# Fitting a minibinder to a polar kinase surface

A protein surface rich in charged and polar side chains is already well served by water. A binder must replace the hydrogen bonds it displaces while finding enough nonpolar contact to make the exchange worthwhile. Here a kinase from Bacillales poses that problem to a 70-residue minibinder.

Target sequence: MSKVILIRGKAGTGKSTLSKALGKKLNVMILHKDDIYDTVAAFINNHGDRNKICFDLLHKILISSLNSRVDIIIDFGYNNLDDVEKVKTWVEQHDGEWKSIMCTCDDKVWAERLNQRKSNPLPNQLLTDVEDLKKHYSNVRTGILEEELVLDTSLDINHLVNQAVNYIIKK

Starting binder sequence: SVDYSGFNEEETKAVKAFVEYLKKTGLESLLKYINRKTLLELAKEYADTGGKYWNDEYSVEYIKFRIKNQ

In silico complex, binder last:
Amino acid sequence: MSKVILIRGKAGTGKSTLSKALGKKLNVMILHKDDIYDTVAAFINNHGDRNKICFDLLHKILISSLNSRVDIIIDFGYNNLDDVEKVKTWVEQHDGEWKSIMCTCDDKVWAERLNQRKSNPLPNQLLTDVEDLKKHYSNVRTGILEEELVLDTSLDINHLVNQAVNYIIKK
Amino acid sequence: SVDYSGFNEEETKAVKAFVEYLKKTGLESLLKYINRKTLLELAKEYADTGGKYWNDEYSVEYIKFRIKNQ
């Protein structure tokens, strides 16, 4: 049975850093939404089309991983709980094992990380403002999925990776 | 607050839907920085996918990018 391991959370909470460390530790491929979005941004100007491509490609890659019985890490925000529940159900309906990790950090650490991005932003990070993102997230049904691991990414990365591995290998 | 004069029926529907999206997602304060041309363009882009795929932080950054570059 293939594992689909979601690393999710708000922008700037360290999803990519954790995903890379975890993929190296487990020897598992990582699909980063940012890589898809930033790649197509050079050719596709419409935001809706960029995002559609990200999720359409995600589903195609997930089908391939599940059919090949290969584990995969997906680094996607998935802050809306309704959307997380849908993808979890879809994976389980395709005989996949679901694991989900929510990345969090204290508001002050979050603000510091977002401010650092302003000096060298990637295309998906342009003009990030803590107050604009707070307003956005306050209008989204956020929450923690049942049996989801929540990690404070302000902690030591080796500790976070150990917690994540222990969670992922549990049945 | 938005002046719909000069928009045809389809354009008016698209702009109204996009303004409602801004209100629902906490982005109404950005509306005052969006000129008329950019507002119509964004509204048409939003309508192209039926408003799907505009529900995350990437959408916030895109709107701000369009404001910066209008």
């Amino acid at each position: 049975m293939s594992k689909v391991i979601l690393i999710r959370g708000k922008a700037g909470t360290g999803k990519s850093t954790l995903s890379k460390a975890l993929g190296k530790k487990l020897n598992v491929m990582i699909l980063h939404k940012d890589d898809i979005y930033d790649t197509v941004a050079a050719f596709i100007n419409n935001h809706g089309d960029r995002n559609k491509i990200c999720f359409d490609l995600l589903h195609k890659i997930l089908i391939s991983s599940l059919n090949s019985r290969v584990d995969i890490i997906i680094d996607f925000g998935y802050n809306n709980l309704d959307d997380v529940e849908k993808v979890k159900t879809w994976v389980e309906q395709h005989d996949g094992e679901w694991k989900s990790i929510m990345c969090t950090c204290d508001d002050k650490v979050w603000a510091e990380r977002l401010n650092q991005r302003k000096s060298n932003p990637l295309p998906n990070q342009l003009l990030t403002d803590v107050e604009d993102l707070k307003k956005h997230y306050s209008n989204v049904r956020t929450g923690i999925l049942e049996e989801e691991l929540v990690l404070d990414t302000s902690l030591d990365i080796n500790h976070l990776v150990n917690q994540a591995v222990n969670y992922i290998i549990k049945k | 607050s938005v002046d719909y004069s000069g928009f045809n029926e389809e354009e008016t529907k698209a702009v109204k839907a996009f303004v409602e999206y801004l209100k629902k997602t906490g982005l109404e304060s950005l509306l005052k920085y969006i000129n008329r041309k950019t507002l119509l363009e964004l509204a048409k882009e939003y309508a192209d996918t039926g408003g799907k795929y505009w529900n995350d932080e990437y959408s916030v950054e895109y709107i701000k990018f369009r404001i910066k570059n209008q």

All structures and binding outcomes here are computed, with none measured in the laboratory. Each trial alters the current lead, the best binder so far.

## 1. Positions 57, 58 and 62

Three substitutions fall in binder helix 4: glutamate 57 to alanine, tyrosine 58 to tryptophan and tyrosine 62 to isoleucine. The starting design has no reliable placement on the target, so its contacts are unknown.

The combination is predicted to reduce binding. The variant cannot be placed either, which leaves the loss unexplained. The starting design remains the current lead.

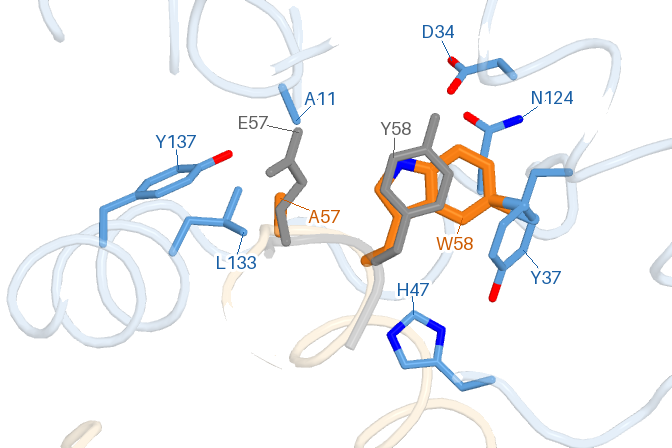
Tyrosine 58 to tryptophan and glutamate 57 to alanine, with old side chains gray, new ones orange, and target residues including Ala11, Tyr37 and His47 blue. Each close-up shows one of several predicted models, with close polar atoms joined by dashes; only those that persist from model to model count as bonds in the text.

## 2. Positions 57 and 58

In the same unplaced helix, glutamate 57 goes to aspartate and tyrosine 58 to serine.

Under these substitutions the modelled interface becomes far stronger, and both carry forward. Binder Asp57 lies against target Ala11 and Tyr137, hydrogen bonding to the alanine's backbone and to the tyrosine. Binder Ser58 hydrogen bonds to target Lys33 and Asn51 and touches Tyr37. Smaller side chains may let the helix approach closely, though their contributions cannot be separated.

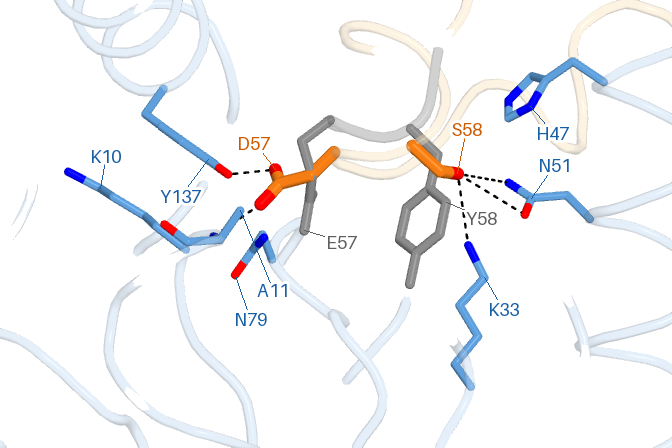
Glutamate 57 to aspartate and tyrosine 58 to serine, with target Ala11, Lys33, Asn51 and Tyr137.

## 3. Positions 53 and 58

This trial changes tyrosine 53 to threonine and serine 58 to histidine. Tyr53, in a binder loop, rests against target Gly48, Asn51 and Lys52, while Ser58 bonds to target Lys33 and Asn51.

Predicted affinity worsens sharply, and the binding arrangement becomes uncertain. Threonine may cover too little surface, or histidine may crowd the space that serine occupies.

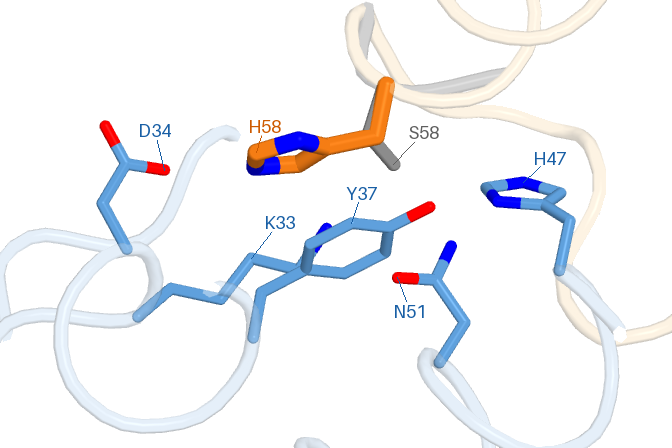
Serine 58 to histidine, overlaid on the current lead's pose, with target Lys33, Tyr37 and Asn51.

## 4. Positions 56 and 62

The substitutions are aspartate 56 to glutamate and tyrosine 62 to isoleucine. The loop aspartate forms a salt bridge with target Lys33 and a hydrogen bond with Asn51. The tyrosine bonds to the backbone of target Asn45 and leans on His47.

With these introduced, computed affinity falls steeply and no dependable complex emerges. A longer acid could misplace its charge, and isoleucine lacks tyrosine's hydroxyl; either might be responsible.

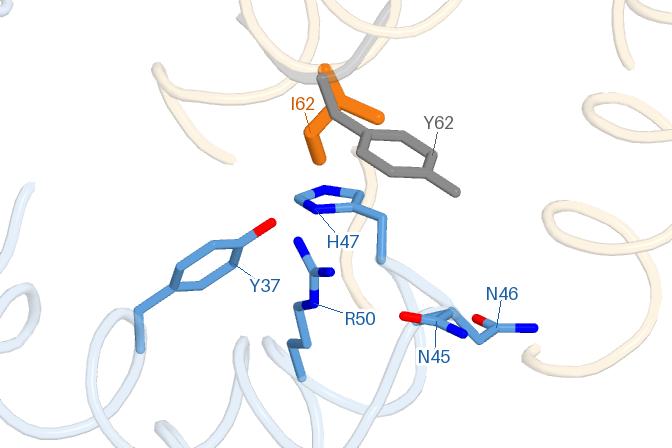
Tyrosine 62 to isoleucine, overlaid on the current lead's pose, with target Asn45 and His47.

## 5. Positions 1, 19 and 58

Here serine 1 goes to methionine, valine 19 to isoleucine and serine 58 to leucine. The first two, at the chain's start and in helix 1, make no lasting target contact. Binder Ser58 bonds to target Lys33 and Asn51.

The modelled complex suggests looser binding than the current lead's. Binder Leu58 meets target Tyr37 and His47 but forfeits serine's hydrogen bonds, and binder Tyr62 loses its bond to target Asn45. A new backbone bond from binder Glu45 to target Asn46 apparently cannot compensate.

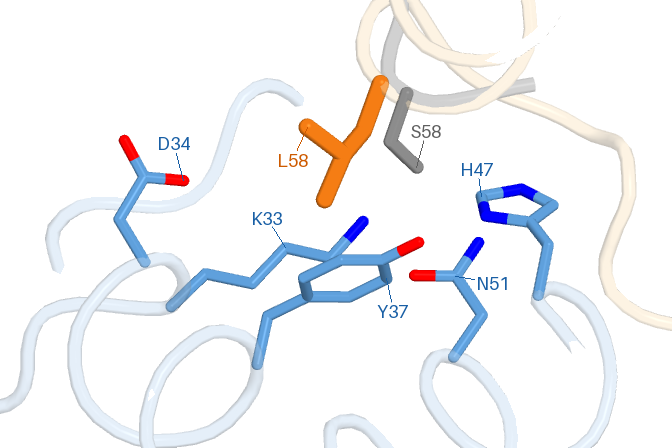
Serine 58 to leucine, with target Lys33, Tyr37, His47 and Asn51.

## 6. Positions 53 and 57

Two side chains grow: tyrosine 53 to tryptophan and aspartate 57 to glutamate. The tyrosine covers target Gly48, Asn51 and Lys52, and the aspartate bonds to target Ala11 and Tyr137.

As a result, much predicted affinity is lost, along with any clear placement. The unplaced starting design also has Glu57, which hints that the acid's length matters, although tryptophan's bulk may contribute.

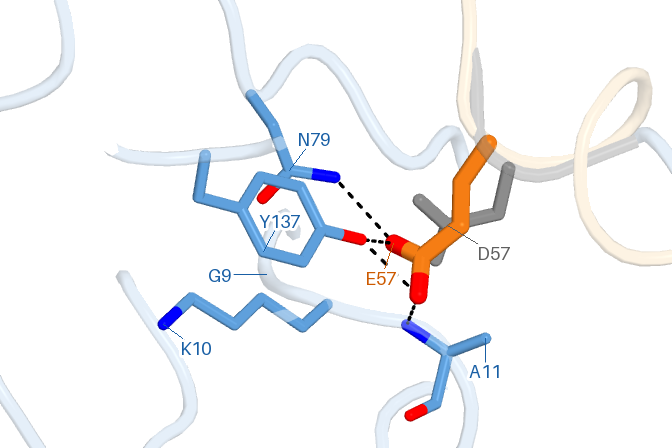
Aspartate 57 to glutamate, with target Ala11, Asn79 and Tyr137.

## 7. Positions 26 and 59

This trial takes glycine 26 to isoleucine and serine 59 to lysine. The loop glycine grazes target Asp132, Lys135, His136 and Asn139. The serine, in helix 4, hydrogen bonds to target His47 through both backbone and side chain.

The pair is predicted to reduce binding greatly, leaving the binder's position unresolved. Either site may lack room for a large side chain.

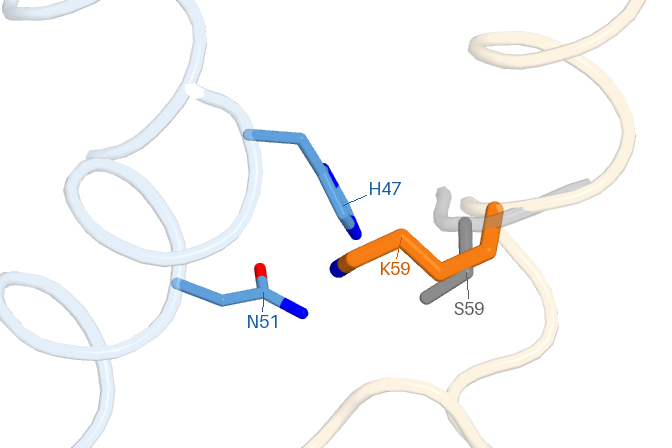
Serine 59 to lysine, overlaid on the current lead's pose, with target His47 and Asn51.

## 8. Positions 45 and 58

The substitutions are glutamate 45 to aspartate and serine 58 to glutamine. The glutamate, in helix 3, only brushes target Asn45, Asn46 and His47. The serine bonds to target Lys33 and Asn51.

Under this pair the computed interface becomes much stronger, and both substitutions join the current lead. Binder Asp45 settles against target Asn46 and His47 and hydrogen bonds to the backbone of His47 and Gly48. These begin a target helix, where exposed amide groups plausibly welcome a carboxylate. Binder Gln58 touches target Tyr37 and His47 without serine's hydrogen bonds, so those bonds appear dispensable here.

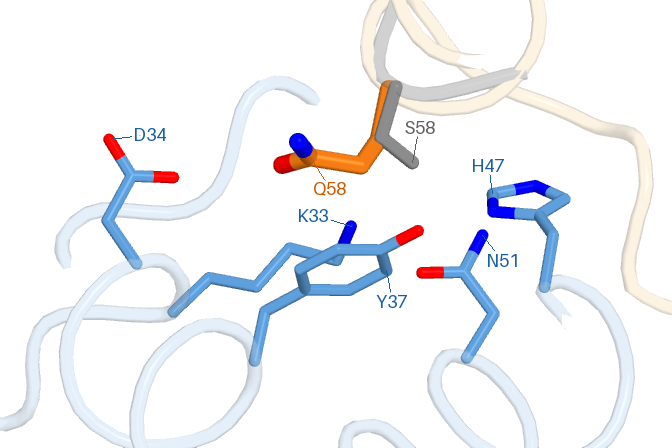
Serine 58 to glutamine, with target Lys33, Tyr37, His47 and Asn51.

## 9. Positions 25 and 45

Next come threonine 25 to isoleucine and aspartate 45 to glutamate. The threonine, in helix 1, bonds through its backbone to target His136, while the aspartate holds the backbone of target His47 and Gly48.

Predicted affinity worsens. Binder Ile25 keeps its bond and adds packing against target His136, but binder Glu45 makes only a backbone bond to target Asn46, and binder Tyr53 leaves target Phe55. The longer acid probably overshoots the amides that aspartate reaches.

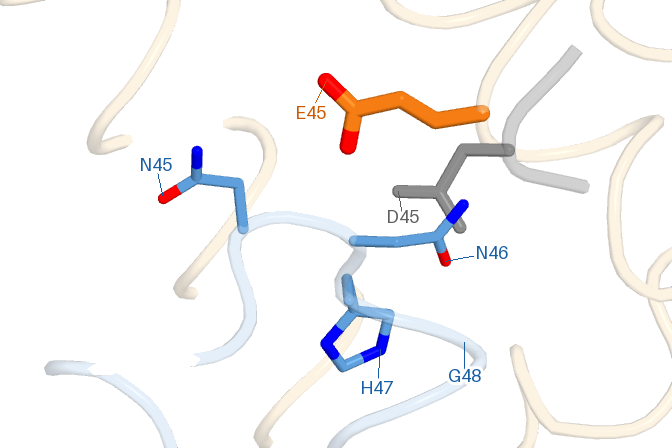
Aspartate 45 to glutamate, with target Asn46, His47 and Gly48.

## 10. Positions 30 and 62

This trial changes leucine 30 to arginine and tyrosine 62 to glutamate. The leucine, in helix 2, has no regular target partner; the tyrosine engages target His47 and the Asn45 backbone.

With these charges introduced, modelled affinity falls. It does so despite salt bridges from binder Arg30 to target Asp129 and Asp132, and from binder Glu62 to target Arg50. The tyrosine's hydrogen bond disappears, as does one from binder Asn55 to target Asn51. The new ion pairs may not repay these losses and the cost of shedding water.

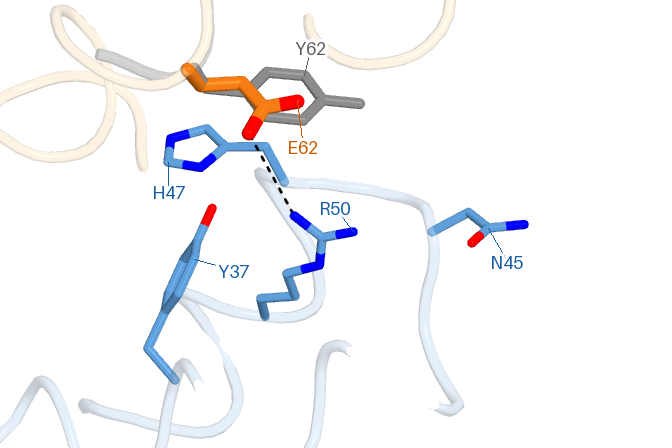
Tyrosine 62 to glutamate, with target Asn45, His47 and Arg50.

## 11. Positions 58, 60 and 64

Helix 4 receives glutamine 58 to isoleucine, valine 60 to histidine and lysine 64 to arginine. On the target, the glutamine touches Tyr37 and His47, the valine meets His136, and the lysine skims Thr128.

The modelled complex suggests far looser binding, and the binder shifts. Its Ile58 additionally reaches target Asn124 and Leu126, and its Arg64 meets target Leu127, Lys135 and His136. However, binder Thr25 and Leu27 lose their hold on target His136. The added contacts may come at the price of a poorer overall fit.

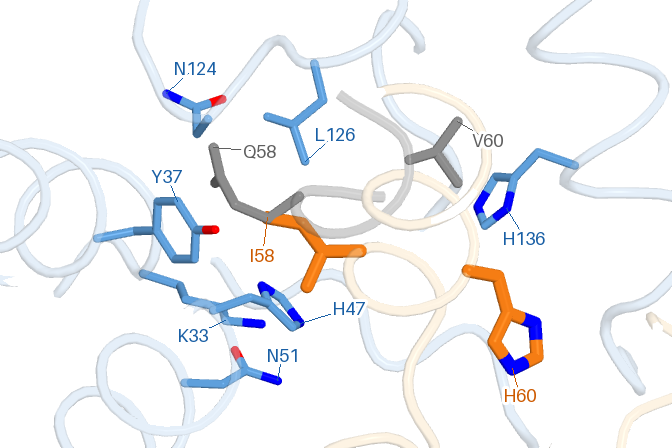
Glutamine 58 to isoleucine and valine 60 to histidine, with target Tyr37, His47, Leu126 and His136.

## 12. Positions 58, 60 and 67

Glutamine 58 to isoleucine now accompanies valine 60 to isoleucine and isoleucine 67 to valine. The glutamine contacts target Tyr37 and His47, and the original valine target His136. Binder Ile67, further along helix 4, has no steady partner.

As a result, a great deal of computed affinity is lost. Binder Ile60 gains target Leu133, but Ile58 retains only target Tyr37, and the binder's loop loses contacts with target Gly48 and Asn51. A side chain branched near the backbone may fit poorly at position 58, though it is never tested alone.

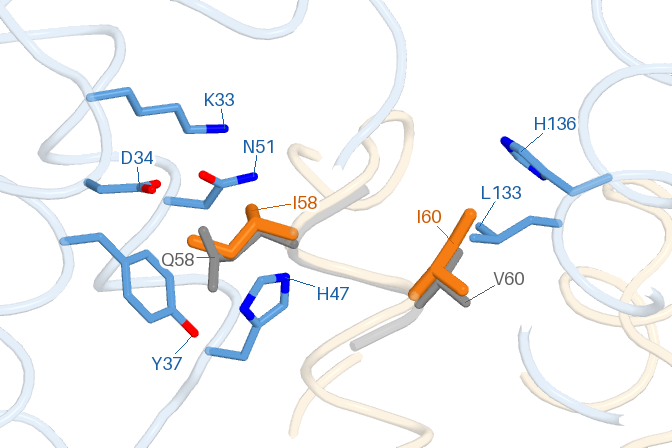
Glutamine 58 to isoleucine and valine 60 to isoleucine, with target Tyr37, His47, Leu133 and His136.

## 13. Positions 56 and 57

Adjacent acids change: aspartate 56 to lysine and aspartate 57 to serine. The first pairs with target Lys33, and the second hydrogen bonds to target Ala11, Asn79 and Tyr137.

These substitutions are predicted to reduce binding severely, and no trustworthy arrangement remains. Lysine would probably repel target Lys33, while serine is unlikely to sustain the carboxylate's network.

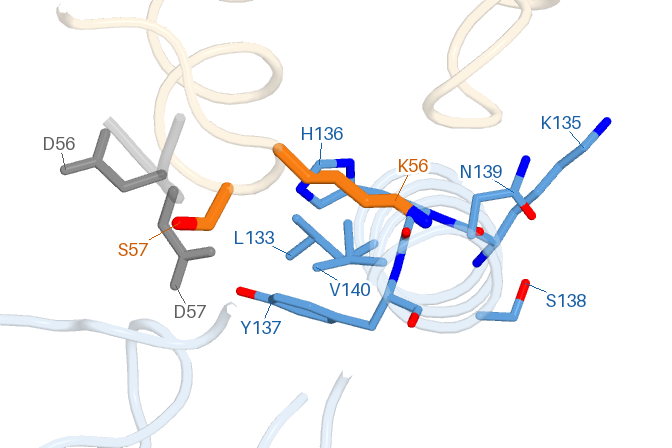
Aspartate 57 to serine and aspartate 56 to lysine, overlaid on the current lead's pose, with target Leu133, His136 and Tyr137.

## 14. Positions 26, 54 and 61

The substitutions are glycine 26 to glutamate, tryptophan 54 to histidine and glutamate 61 to tryptophan. The glycine grazes target Lys135, His136 and Asn139, and the loop tryptophan rests on target His47. Binder Glu61, in helix 4, has no persistent contact.

Under this set the predicted interface becomes far weaker and loses definition. Reduced cover over target His47 or a stiffer loop at binder position 26 could contribute, but the cause is unresolved.

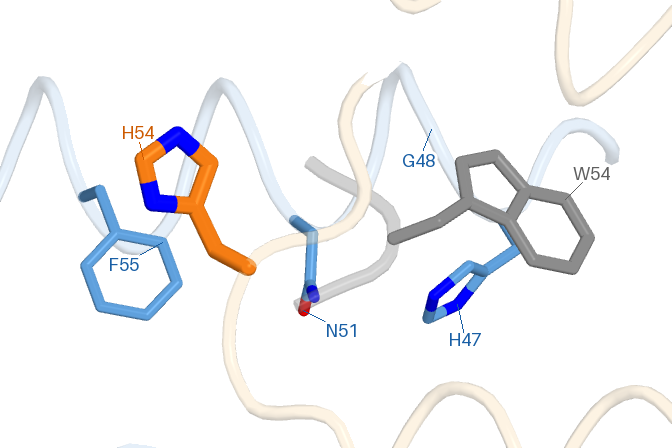
Tryptophan 54 to histidine, overlaid on the current lead's pose, with target His47, Gly48 and Asn51.

## 15. Positions 30, 45 and 60

Here leucine 30 goes to valine, aspartate 45 to proline and valine 60 to serine. The leucine has no stable target contact, the aspartate bonds to target His47 and Gly48, and the valine touches target His136.

Expected affinity worsens greatly, and the binder cannot be positioned with confidence. Proline is a plausible cause, since it removes the carboxylate and can distort a helix, although serine also gives up nonpolar surface.

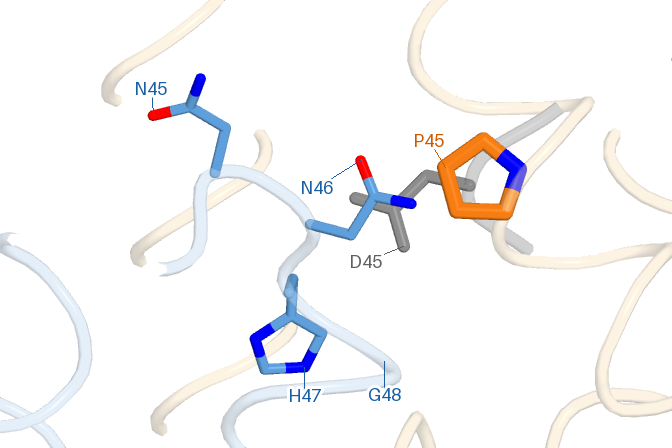
Aspartate 45 to proline, overlaid on the current lead's pose, with target Asn46, His47 and Gly48.

## 16. Positions 29, 48 and 61

This trial changes serine 29 to histidine, aspartate 48 to serine and glutamate 61 to phenylalanine. Binder Ser29, in helix 2, and Glu61 lack steady target partners. Binder Asp48, in helix 3, sits near the like charge of target Asp49.

With these introduced, predicted affinity rises, and all three carry forward. Binder His29 hydrogen bonds to target Asp132 and touches Lys135. Binder Phe61 nestles against target Ala11, Thr128 and Leu133, while binder Ser48 only brushes target Asn46 and Asp49. Binder Lys64 also gains a salt bridge with target Asp132. Relieved repulsion, nonpolar packing and new polar bonds may all contribute.

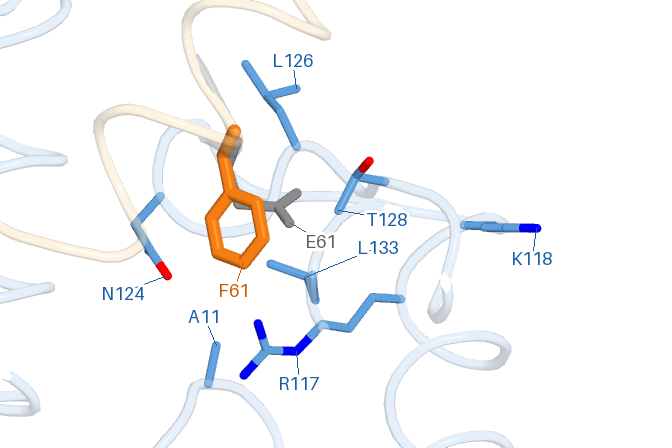
Glutamate 61 to phenylalanine, with target Ala11, Thr128 and Leu133.

## 17. Positions 45 and 58

The substitutions are aspartate 45 to threonine and glutamine 58 to isoleucine. The aspartate bonds to the backbone of target His47 and Gly48, and the glutamine now touches target Tyr37, His47 and Asn124.

The model suggests much looser binding than the current lead's, with no reliable geometry. Threonine may be a poor substitute for the carboxylate, and isoleucine may again fit badly.

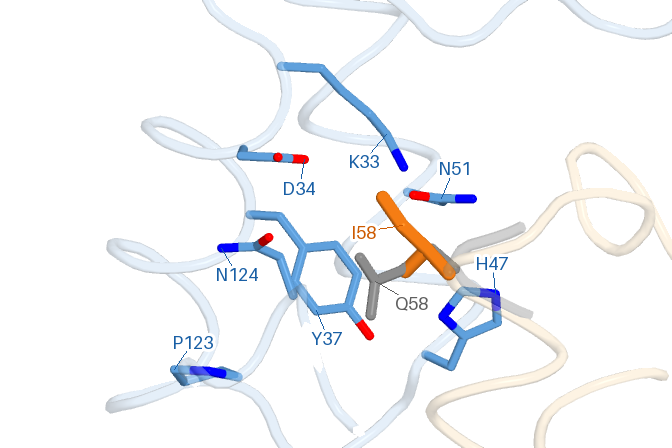
Glutamine 58 to isoleucine, overlaid on the current lead's pose, with target Tyr37, His47 and Asn124.

## 18. Positions 24 and 45

Here lysine 24 goes to arginine and aspartate 45 to serine. The lysine, in helix 1, just reaches target Asn139, while the aspartate holds the backbone of target His47 and Gly48.

As a result, much of the predicted affinity is lost and the placement becomes uncertain. Because the lysine is peripheral and arginine keeps its charge, the missing carboxylate is the likelier cause.

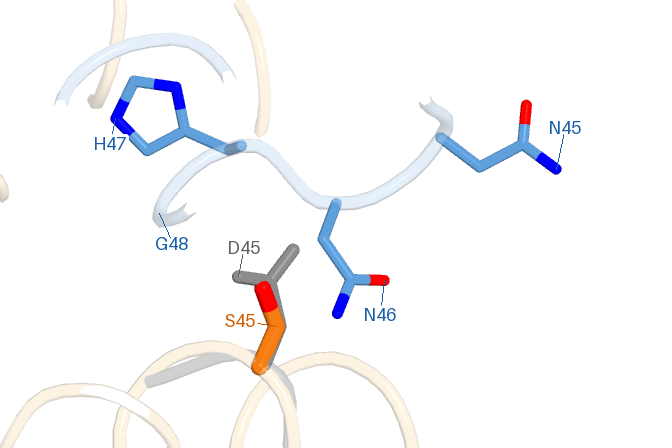
Aspartate 45 to serine, overlaid on the current lead's pose, with target Asn46, His47 and Gly48.

## What this target wants from a binder

The best design comes from trial 16 and is predicted to bind far better than the start. It carries His29, Asp45, Ser48, Asp57, Gln58 and Phe61.

Final binder sequence: SVDYSGFNEEETKAVKAFVEYLKKTGLEHLLKYINRKTLLELAKDYASTGGKYWNDDQSVFYIKFRIKNQ

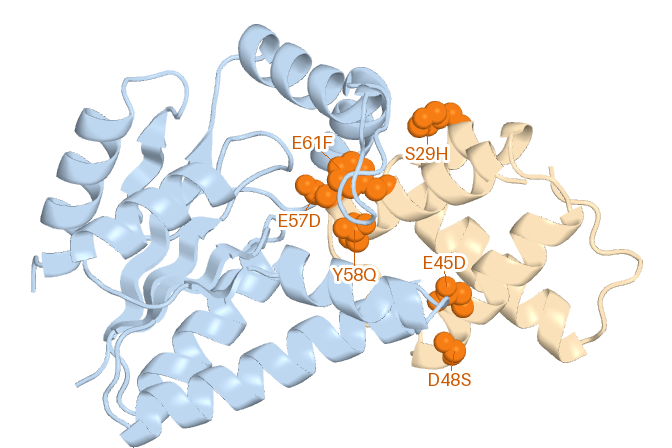
The whole final complex, with the target pale blue, the binder pale orange and side chains that differ from the start as orange spheres.

Every trial combines substitutions, so preferences at single positions are inferences. The predictions chiefly favor short, precisely placed acids. Binder Asp45 meets the backbone of target His47 and Gly48, binder Asp56 pairs with target Lys33, and binder Asp57 links target Ala11, Asn79 and Tyr137.

Around these, they favor aromatic packing: binder Tyr53 against target Asn51, Lys52 and Phe55, binder Trp54 and Tyr62 against target His47, and binder Phe61 against target Ala11 and Leu133. Helix 4 fares best with glutamine at 58, a small serine at 59 and a compact valine at 60. At the edges, the favored design offers histidine at 29 to target Asp132 and a neutral residue at 48 beside target Asp49.

The predictions disfavor lengthening or removing the key aspartates, placing leucine, isoleucine or a ring at binder position 58, and enlarging binder Gly26. Extra salt bridges or packing bring no predicted gain in the variants that also give up the bonds of binder Asp45 or Tyr62, or shift the binder on the target.